Client: The target is the ethanolamine utilization protein EutP: MKKSMILVGTQGSGKTTLIQRLSNDEMVYRKTQAVEYHPKIIDTPGEYLENPRYYHAIVTLSFDAKIVAFVHDSTSRDNYFPPQFASMFNQSVVGIITKTDHSEADVVRSEGWLRKAGVTTVYQVSAYSGAGIGQVAEIL

The starting design is a 67-residue minibinder: GMEELKDKAVKELIEVAKKYPGVKEMYFNLIDASEEIARKAGYEDEEEVSDAATKVFWEIVDRYLYQ

Computed backbone of the complex, before any changes:
């Protein structure tokens, strides 16, 4: 059976904490530099997005998931999703903006970059407060 | 130099995009071209090639795909 979602995002974007909150305490496999599998979620190493030579690995892994989620840290001033990157995937692509409770968060900037990457549906979440986690859980 | 290699790569990518209008094909060709540019610039170690190619990739994206 296909996984529900594959997470694509840089190191430190909040993917691990998001997986913990979504898994409702289910065990999450972690490997420091490898793809991690969760019962419903595929986590990808942040370096796969940070180094374009690994884009084909992200696309290949995505075939095992129903939804591709681009995860962007709203406190980051860097963008790693090039224009129309969502078009590289046949599945539905959603955006997840993390750390939205942080004083340095700029959600408008994150949404702008995700929109240029071709994402139309965006979830704003805080793993700290739990805001938005329920909405993401509904699409798993 | 490096700028001439980047210009050549952009011209080749434009021709591929005209022939194959898929975003996926364009990005995979850009990745290959960026690595070729890094190797022609003299980088030999695979980690150094990867780092240089990533910089070339984003310079081309920033210069031509956001405008």
């Amino acid at each position: 059976m296909k996984k529900s979602m594959i997470l694509v995002g840089t190191q430190g974007s909040g993917k691990t904490t998001l997986i913990q909150r979504l898994s409702n305490d289910e065990m999450v496999y972690r490997k420091t530099q490898a793809v991690e599998y969760h019962p419903k979620i595929i986590d990808t190493p942040g370096e796969y997005l940070e180094n374009p030579r690994y884009y084909h690995a992200i696309v290949t892994l995505s075939f095992d998931a129903k939804i591709v989620a681009f995860v962007h840290d709203s406190t980051s001033r860097d963008n790693y999703f090039p224009p129309q990157f969502a078009s590289m995937f046949n599945q539905s692509v959603v955006g997840i903006i993390t750390k939205t409770d942080h004083s340095e968060a700029d959600v408008v900037r994150s949404e702008g970059w995700l929109r240029k990457a071709g994402v139309t549906t965006v979830y704003q979440v805080s793993a700290y407060s739990g805001a938005g986690i329920g909405q993401v859980a509904e699409i798993l | 130099g490096m700028e001439e290699l980047k210009d050549k790569a952009v011209k080749e990518l434009i021709e591929v995009a005209k022939k194959y209008p898929g975003v996926k094909e364009m990005y995979f060709n850009l990745i290959d071209a960026s690595e070729e540019i890094a190797r022609k610039a003299g980088y030999e170690d695979e980690e150094e090639v990867s780092d240089a190619a990533t910089k070339v990739f984003w310079e081309i994206v920033d210069r031509y795909l956001y405008q």

Where does it sit?

Consultant: Its second and third helices cover a largely hydrophobic patch formed by the target's Pro52, Tyr55, Met88 and the loop bearing Pro82 and Pro83, with target Arg53 alongside. All structures and outcomes here are computed predictions, unverified by measurement.

Client: The first round changes binder Glu35, in helix 2, to Pro. The glutamate forms a salt bridge with target Arg53. Would the binder hold on more firmly?

Consultant: No, less firmly, the prediction says. Pro35 makes no steady contact, and binder Glu46 also loses its bridge to Arg53, although binder Phe28 and Asp32 reach target Val59 and His56. The lost bridges may be responsible, or proline may distort the helix.

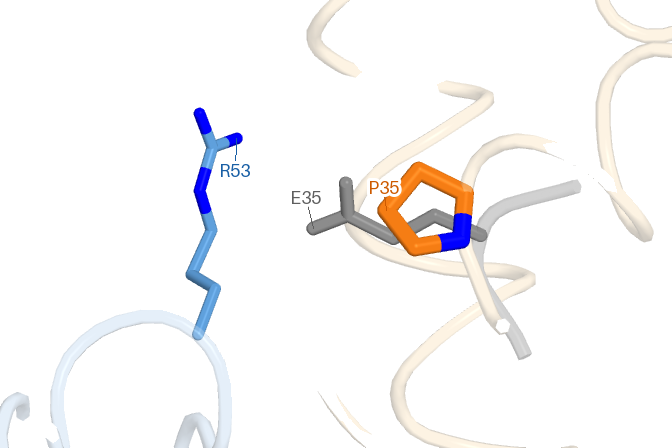
Glu35 to Pro beside target Arg53, with the old side chain gray, the new one orange and the target blue. In every panel, a dashed line is a polar contact in that particular model; a bond that most other predictions lack is treated as absent in the text.

Client: Binder Phe28, in helix 2, rests against target Tyr55, His56 and Met88. Phe28 to Ala: keep or toss?

Consultant: Toss; predicted binding worsens. Ala28 has no lasting contact, and although binder Val61 now meets target Pro83, a methyl group probably cannot fill the space the ring leaves.

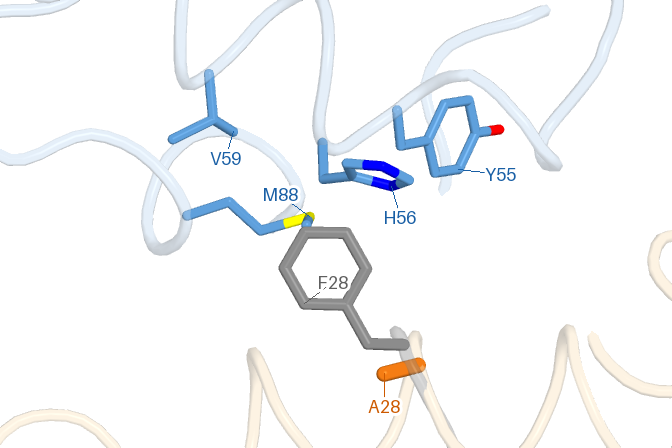
Phe28 to Ala with target Tyr55, His56, Val59 and Met88.

Client: Binder Phe57, in helix 3, lies on target Pro52 and Tyr55. Which way does Phe57 to Gln shift affinity?

Consultant: Downward; predicted affinity drops sharply. No reliable binding arrangement emerges. A polar amide is probably a poor replacement for an aromatic ring against these two target rings.

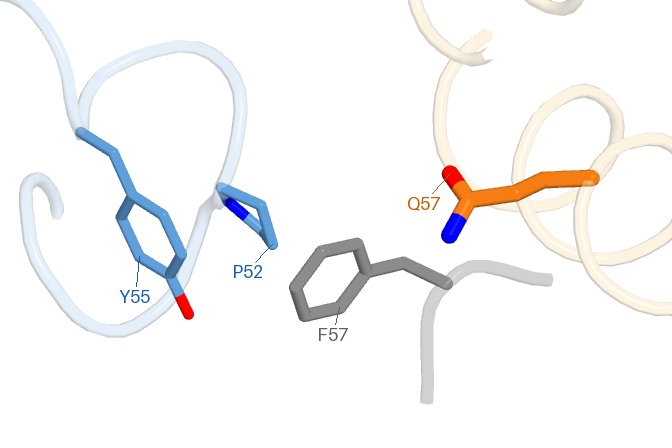
Phe57 to Gln, laid onto the earlier pose, with target Pro52 and Tyr55.

Client: Binder Val61, in helix 3, only grazes target Pro82 and Pro83. Would Val61 to Met give a firmer hold?

Consultant: No, a far weaker one is predicted. The binder cannot be placed with confidence, so contacts offer no explanation. Perhaps there is no room for a longer side chain.

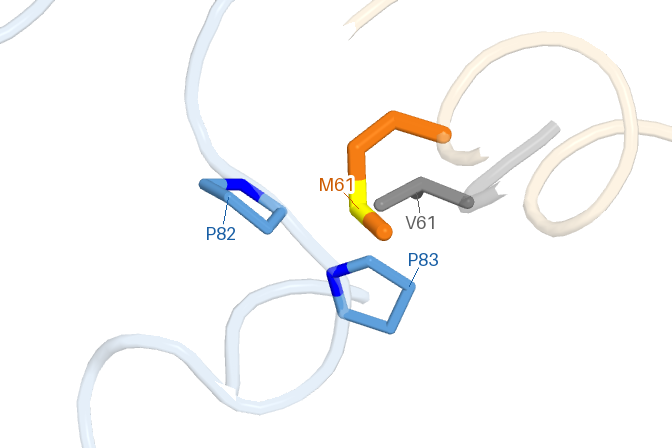
Val61 to Met beside target Pro82 and Pro83.

Client: Back to binder Phe57, on target Pro52 and Tyr55. Phe57 to Ile: keep or toss?

Consultant: Toss; modelled binding is much worse, with no dependable placement. Isoleucine is hydrophobic too, which suggests that the ring's size and flat shape matter.

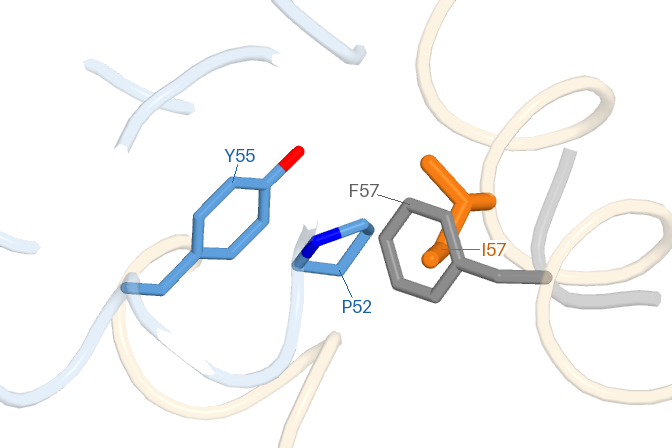
Phe57 to Ile, laid onto the earlier pose, with target Pro52 and Tyr55.

Client: Binder Lys24, in helix 2, leans on target Met88. Where does Lys24 to Arg send affinity?

Consultant: Upward; predicted affinity rises, making this the best design so far. Arg24 still lies against Met88 and adds a hydrogen bond to its backbone, probably thanks to the reach of the guanidinium group. Arg24 is carried forward.

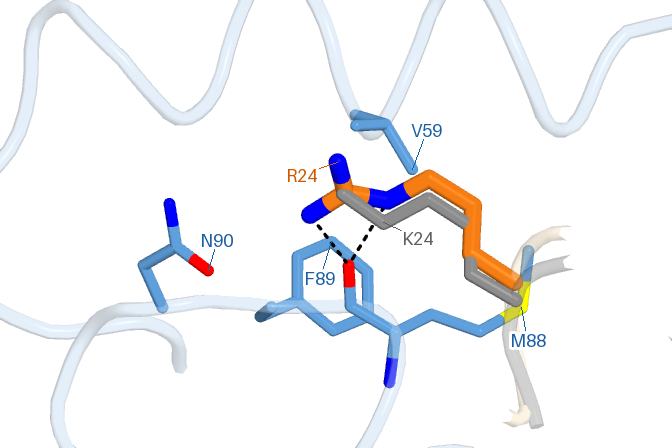
Lys24 to Arg with target Val59, Met88, Phe89 and Asn90.

Client: Binder Ile31, in helix 2, touches target Pro52 and Tyr55. With Ile31 to Trp, would the grip tighten?

Consultant: No, the computed grip is about as firm as before, so Ile31 stays. The binder sits differently, with Trp31 against target Tyr55 and Tyr80 through Pro83, hydrogen bonding to the Tyr80 backbone. It seems to trade one fit for a comparable one.

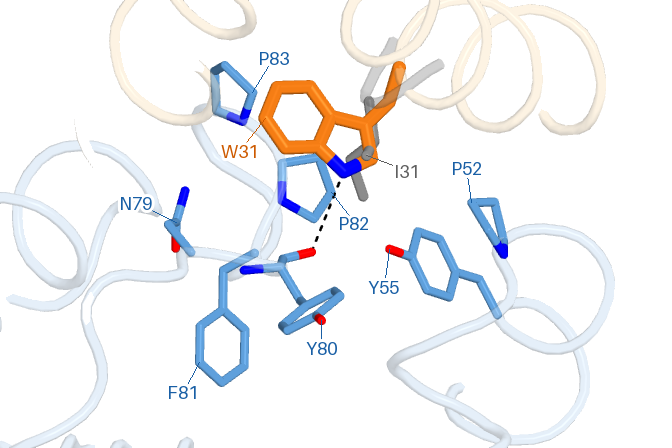
Ile31 to Trp, with the old binder laid onto the new pose, near target Pro52, Tyr55 and Asn79 through Pro83.

Client: Binder Ile31 and Phe57 both contact target Pro52 and Tyr55. Ile31 to Tyr with Phe57 to Val: keep or toss?

Consultant: Toss; expected binding falls steeply, and no trustworthy pose appears. Losing the ring at 57 is a plausible cause given earlier rounds, but the two effects cannot be separated.

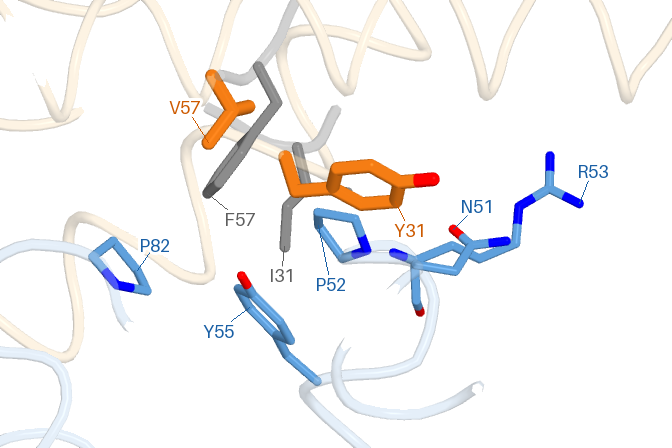
Ile31 to Tyr and Phe57 to Val, laid onto the earlier pose, near target Pro52, Arg53 and Tyr55.

Client: Binder Ser50, in helix 3, hydrogen bonds to target Asn51. Which way does Ser50 to Leu move affinity?

Consultant: Neither way; predicted affinity is about unchanged, and serine stays. Leu50 rests on target Arg53, perhaps offsetting the loss of the hydrogen bond and of binder Glu46's salt bridge to Arg53.

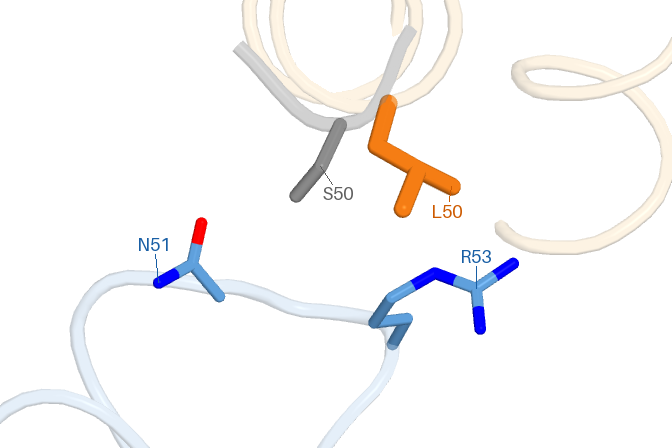
Ser50 to Leu beside target Asn51 and Arg53.

Client: Binder Tyr66, at the end of helix 3, hydrogen bonds to target Asn79 and touches target Pro83 and Lys116. Would Tyr66 to Ser hold more firmly?

Consultant: No, about as firmly in the prediction, so it is not adopted. Ser66 merely brushes Pro83, suggesting that the tyrosine's contacts bring little net benefit.

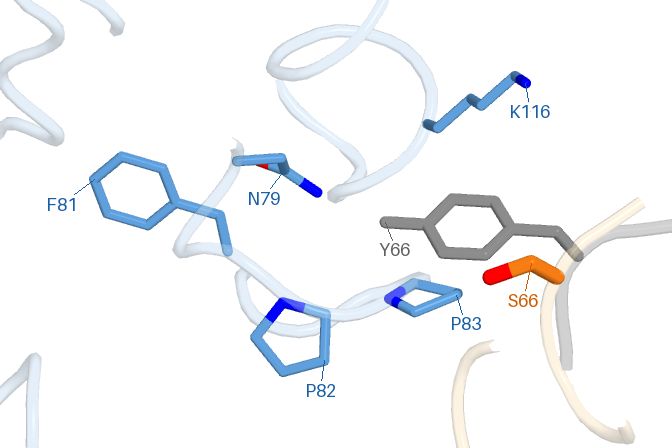
Tyr66 to Ser with target Asn79, Pro83 and Lys116.

Client: Phe57 to Gln comes up again, now alongside binder Arg24, replacing the ring on target Pro52 and Tyr55. Keep or toss?

Consultant: Toss; predicted binding is far worse, and the placement is again uncertain. Arg24's hydrogen bond apparently cannot make up for the ring.

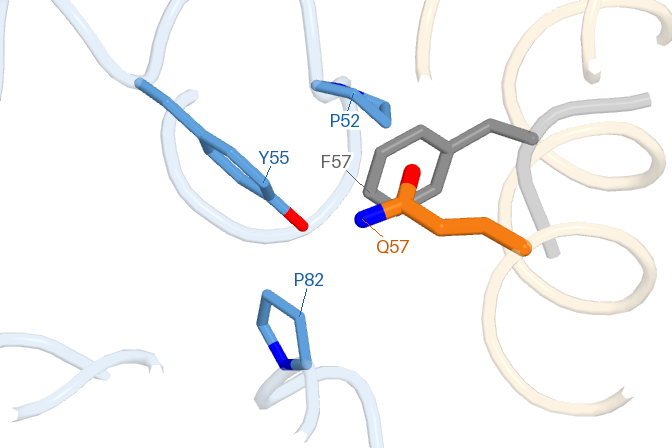
Phe57 to Gln with target Pro52, Tyr55 and Pro82.

Client: And the direction for Tyr66 to Trp, replacing the binder tyrosine that meets target Asn79, Pro83 and Lys116?

Consultant: Downward; affinity is expected to drop. Trp66 touches target Pro83, Trp113 and Lys116 but lacks the bond to Asn79. Serine loses that bond harmlessly, so bulk is the likelier problem.

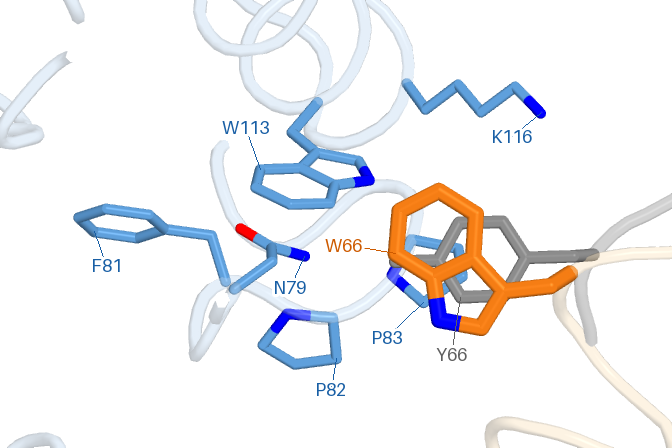
Tyr66 to Trp with target Asn79, Pro83, Trp113 and Lys116.

Client: Binder Arg24 lies against target Met88 and bonds to its backbone. Would Arg24 to Trp strengthen the hold?

Consultant: No, the modelled hold is far weaker. Trp24 contacts target Val59 and Met88 without the hydrogen bond. Lysine also lacks that bond, so the rigid, bulky ring or the lost charge may add to the cost.

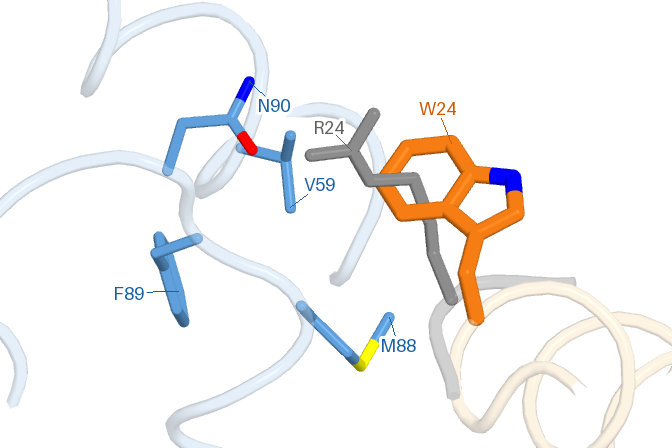
Arg24 to Trp with target Val59, Met88, Phe89 and Asn90.

Client: In helix 3, binder Ser50 bonds to target Asn51, and binder Thr54 sits on target Pro52. Ser50 to Asp with Thr54 to Ser: keep or toss?

Consultant: Toss; computed binding worsens. Asp50 forms a salt bridge with target Arg53, but binder Glu35 and Glu46 lose theirs, and Ser54 only skims Asn51 and Pro52. Either the rearranged charges or threonine's missing methyl could be responsible.

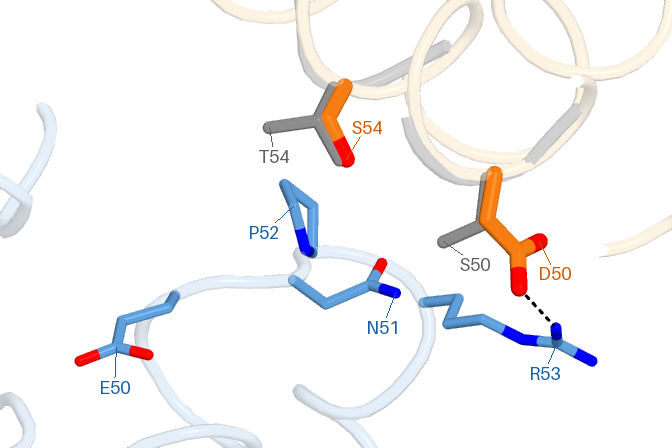
Ser50 to Asp and Thr54 to Ser with target Glu50, Asn51, Pro52 and Arg53.

Client: Binder Gly22, in a loop, has no steady target contact, while binder Ile31 touches target Pro52 and Tyr55. Where does affinity go with Gly22 to Asp plus Ile31 to Trp?

Consultant: Upward; predicted affinity rises greatly, and both substitutions join the best design so far. Trp31 now lies on target Pro52 and Arg53, binder Val61 settles against target Pro82, and Asp22 makes no steady contact. Since Trp31 alone makes little difference, Asp22 appears to matter, though its contacts do not show why. It might steady the loop leading into helix 2, but it is untested by itself.

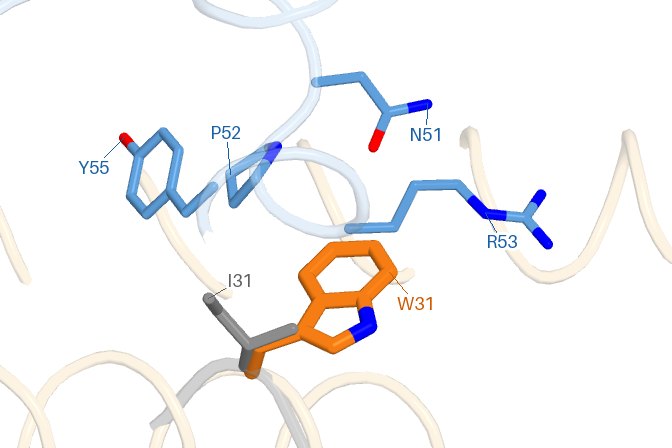
Ile31 to Trp with target Asn51, Pro52, Arg53 and Tyr55.

Client: In this design, binder Tyr66 hydrogen bonds to the target's Asn79 and Phe81 backbone, and touches its Pro83 and Lys116. Would Tyr66 to Ser hold more firmly here?

Consultant: Yes, more firmly by prediction, and it is kept. Ser66 hardly reaches Pro83, and binder Leu65 loses its contact there, so the contacts do not explain the gain. The same substitution is neutral in the earlier design, so its effect seems to depend on context.

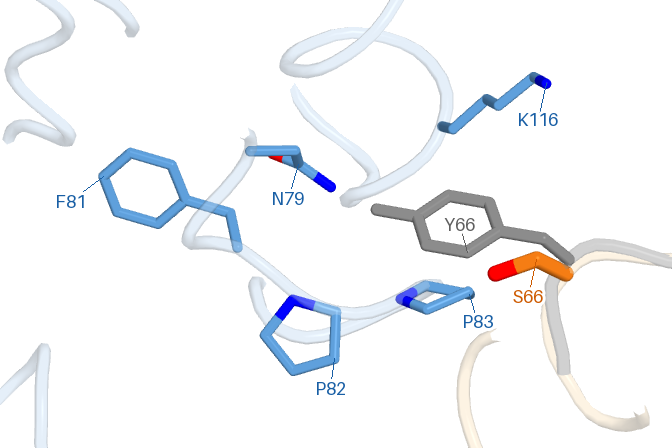
Tyr66 to Ser with target Asn79, Phe81, Pro83 and Lys116.

Client: Which design comes out best overall?

Consultant: The one combining Gly22 to Asp, Lys24 to Arg, Ile31 to Trp and Tyr66 to Ser. It is predicted to bind far better than the start, with a confidently modelled interface. Its sequence is: GMEELKDKAVKELIEVAKKYPDVREMYFNLWDASEEIARKAGYEDEEEVSDAATKVFWEIVDRYLSQ

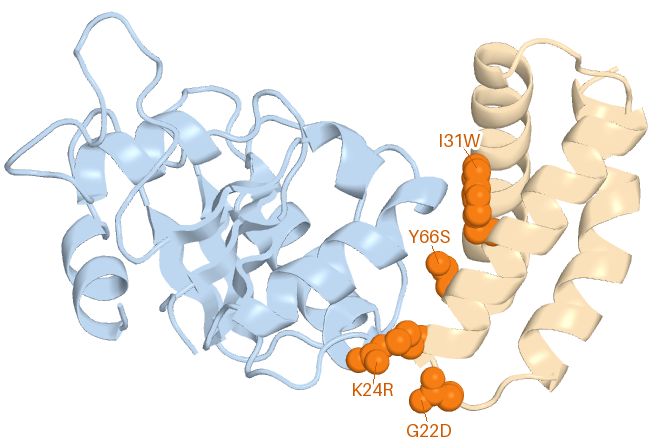
The whole final complex, with the target pale blue, the binder pale orange and the side chains that differ from the start as orange spheres.

Client: So what does this target want from a binder?

Consultant: The predictions favor an aromatic face: binder Phe57 on target Pro52 and Tyr55, binder Phe28 on target Tyr55, His56 and Met88, and binder Trp31, accompanied by Asp22, on target Pro52 and Arg53. Binder Tyr27 and Trp58 cover the target loop around Pro82, though neither is varied. Around that face, they favor arginine at binder position 24 to reach the target's Met88 backbone, a compact valine at 61 and, with Asp22 and Trp31 present, a small serine at 66.

They argue against removing the binder's rings at 28 or 57, putting proline at 35, methionine at 61 or tryptophan at 24 or 66, and pairing Asp50 with Ser54.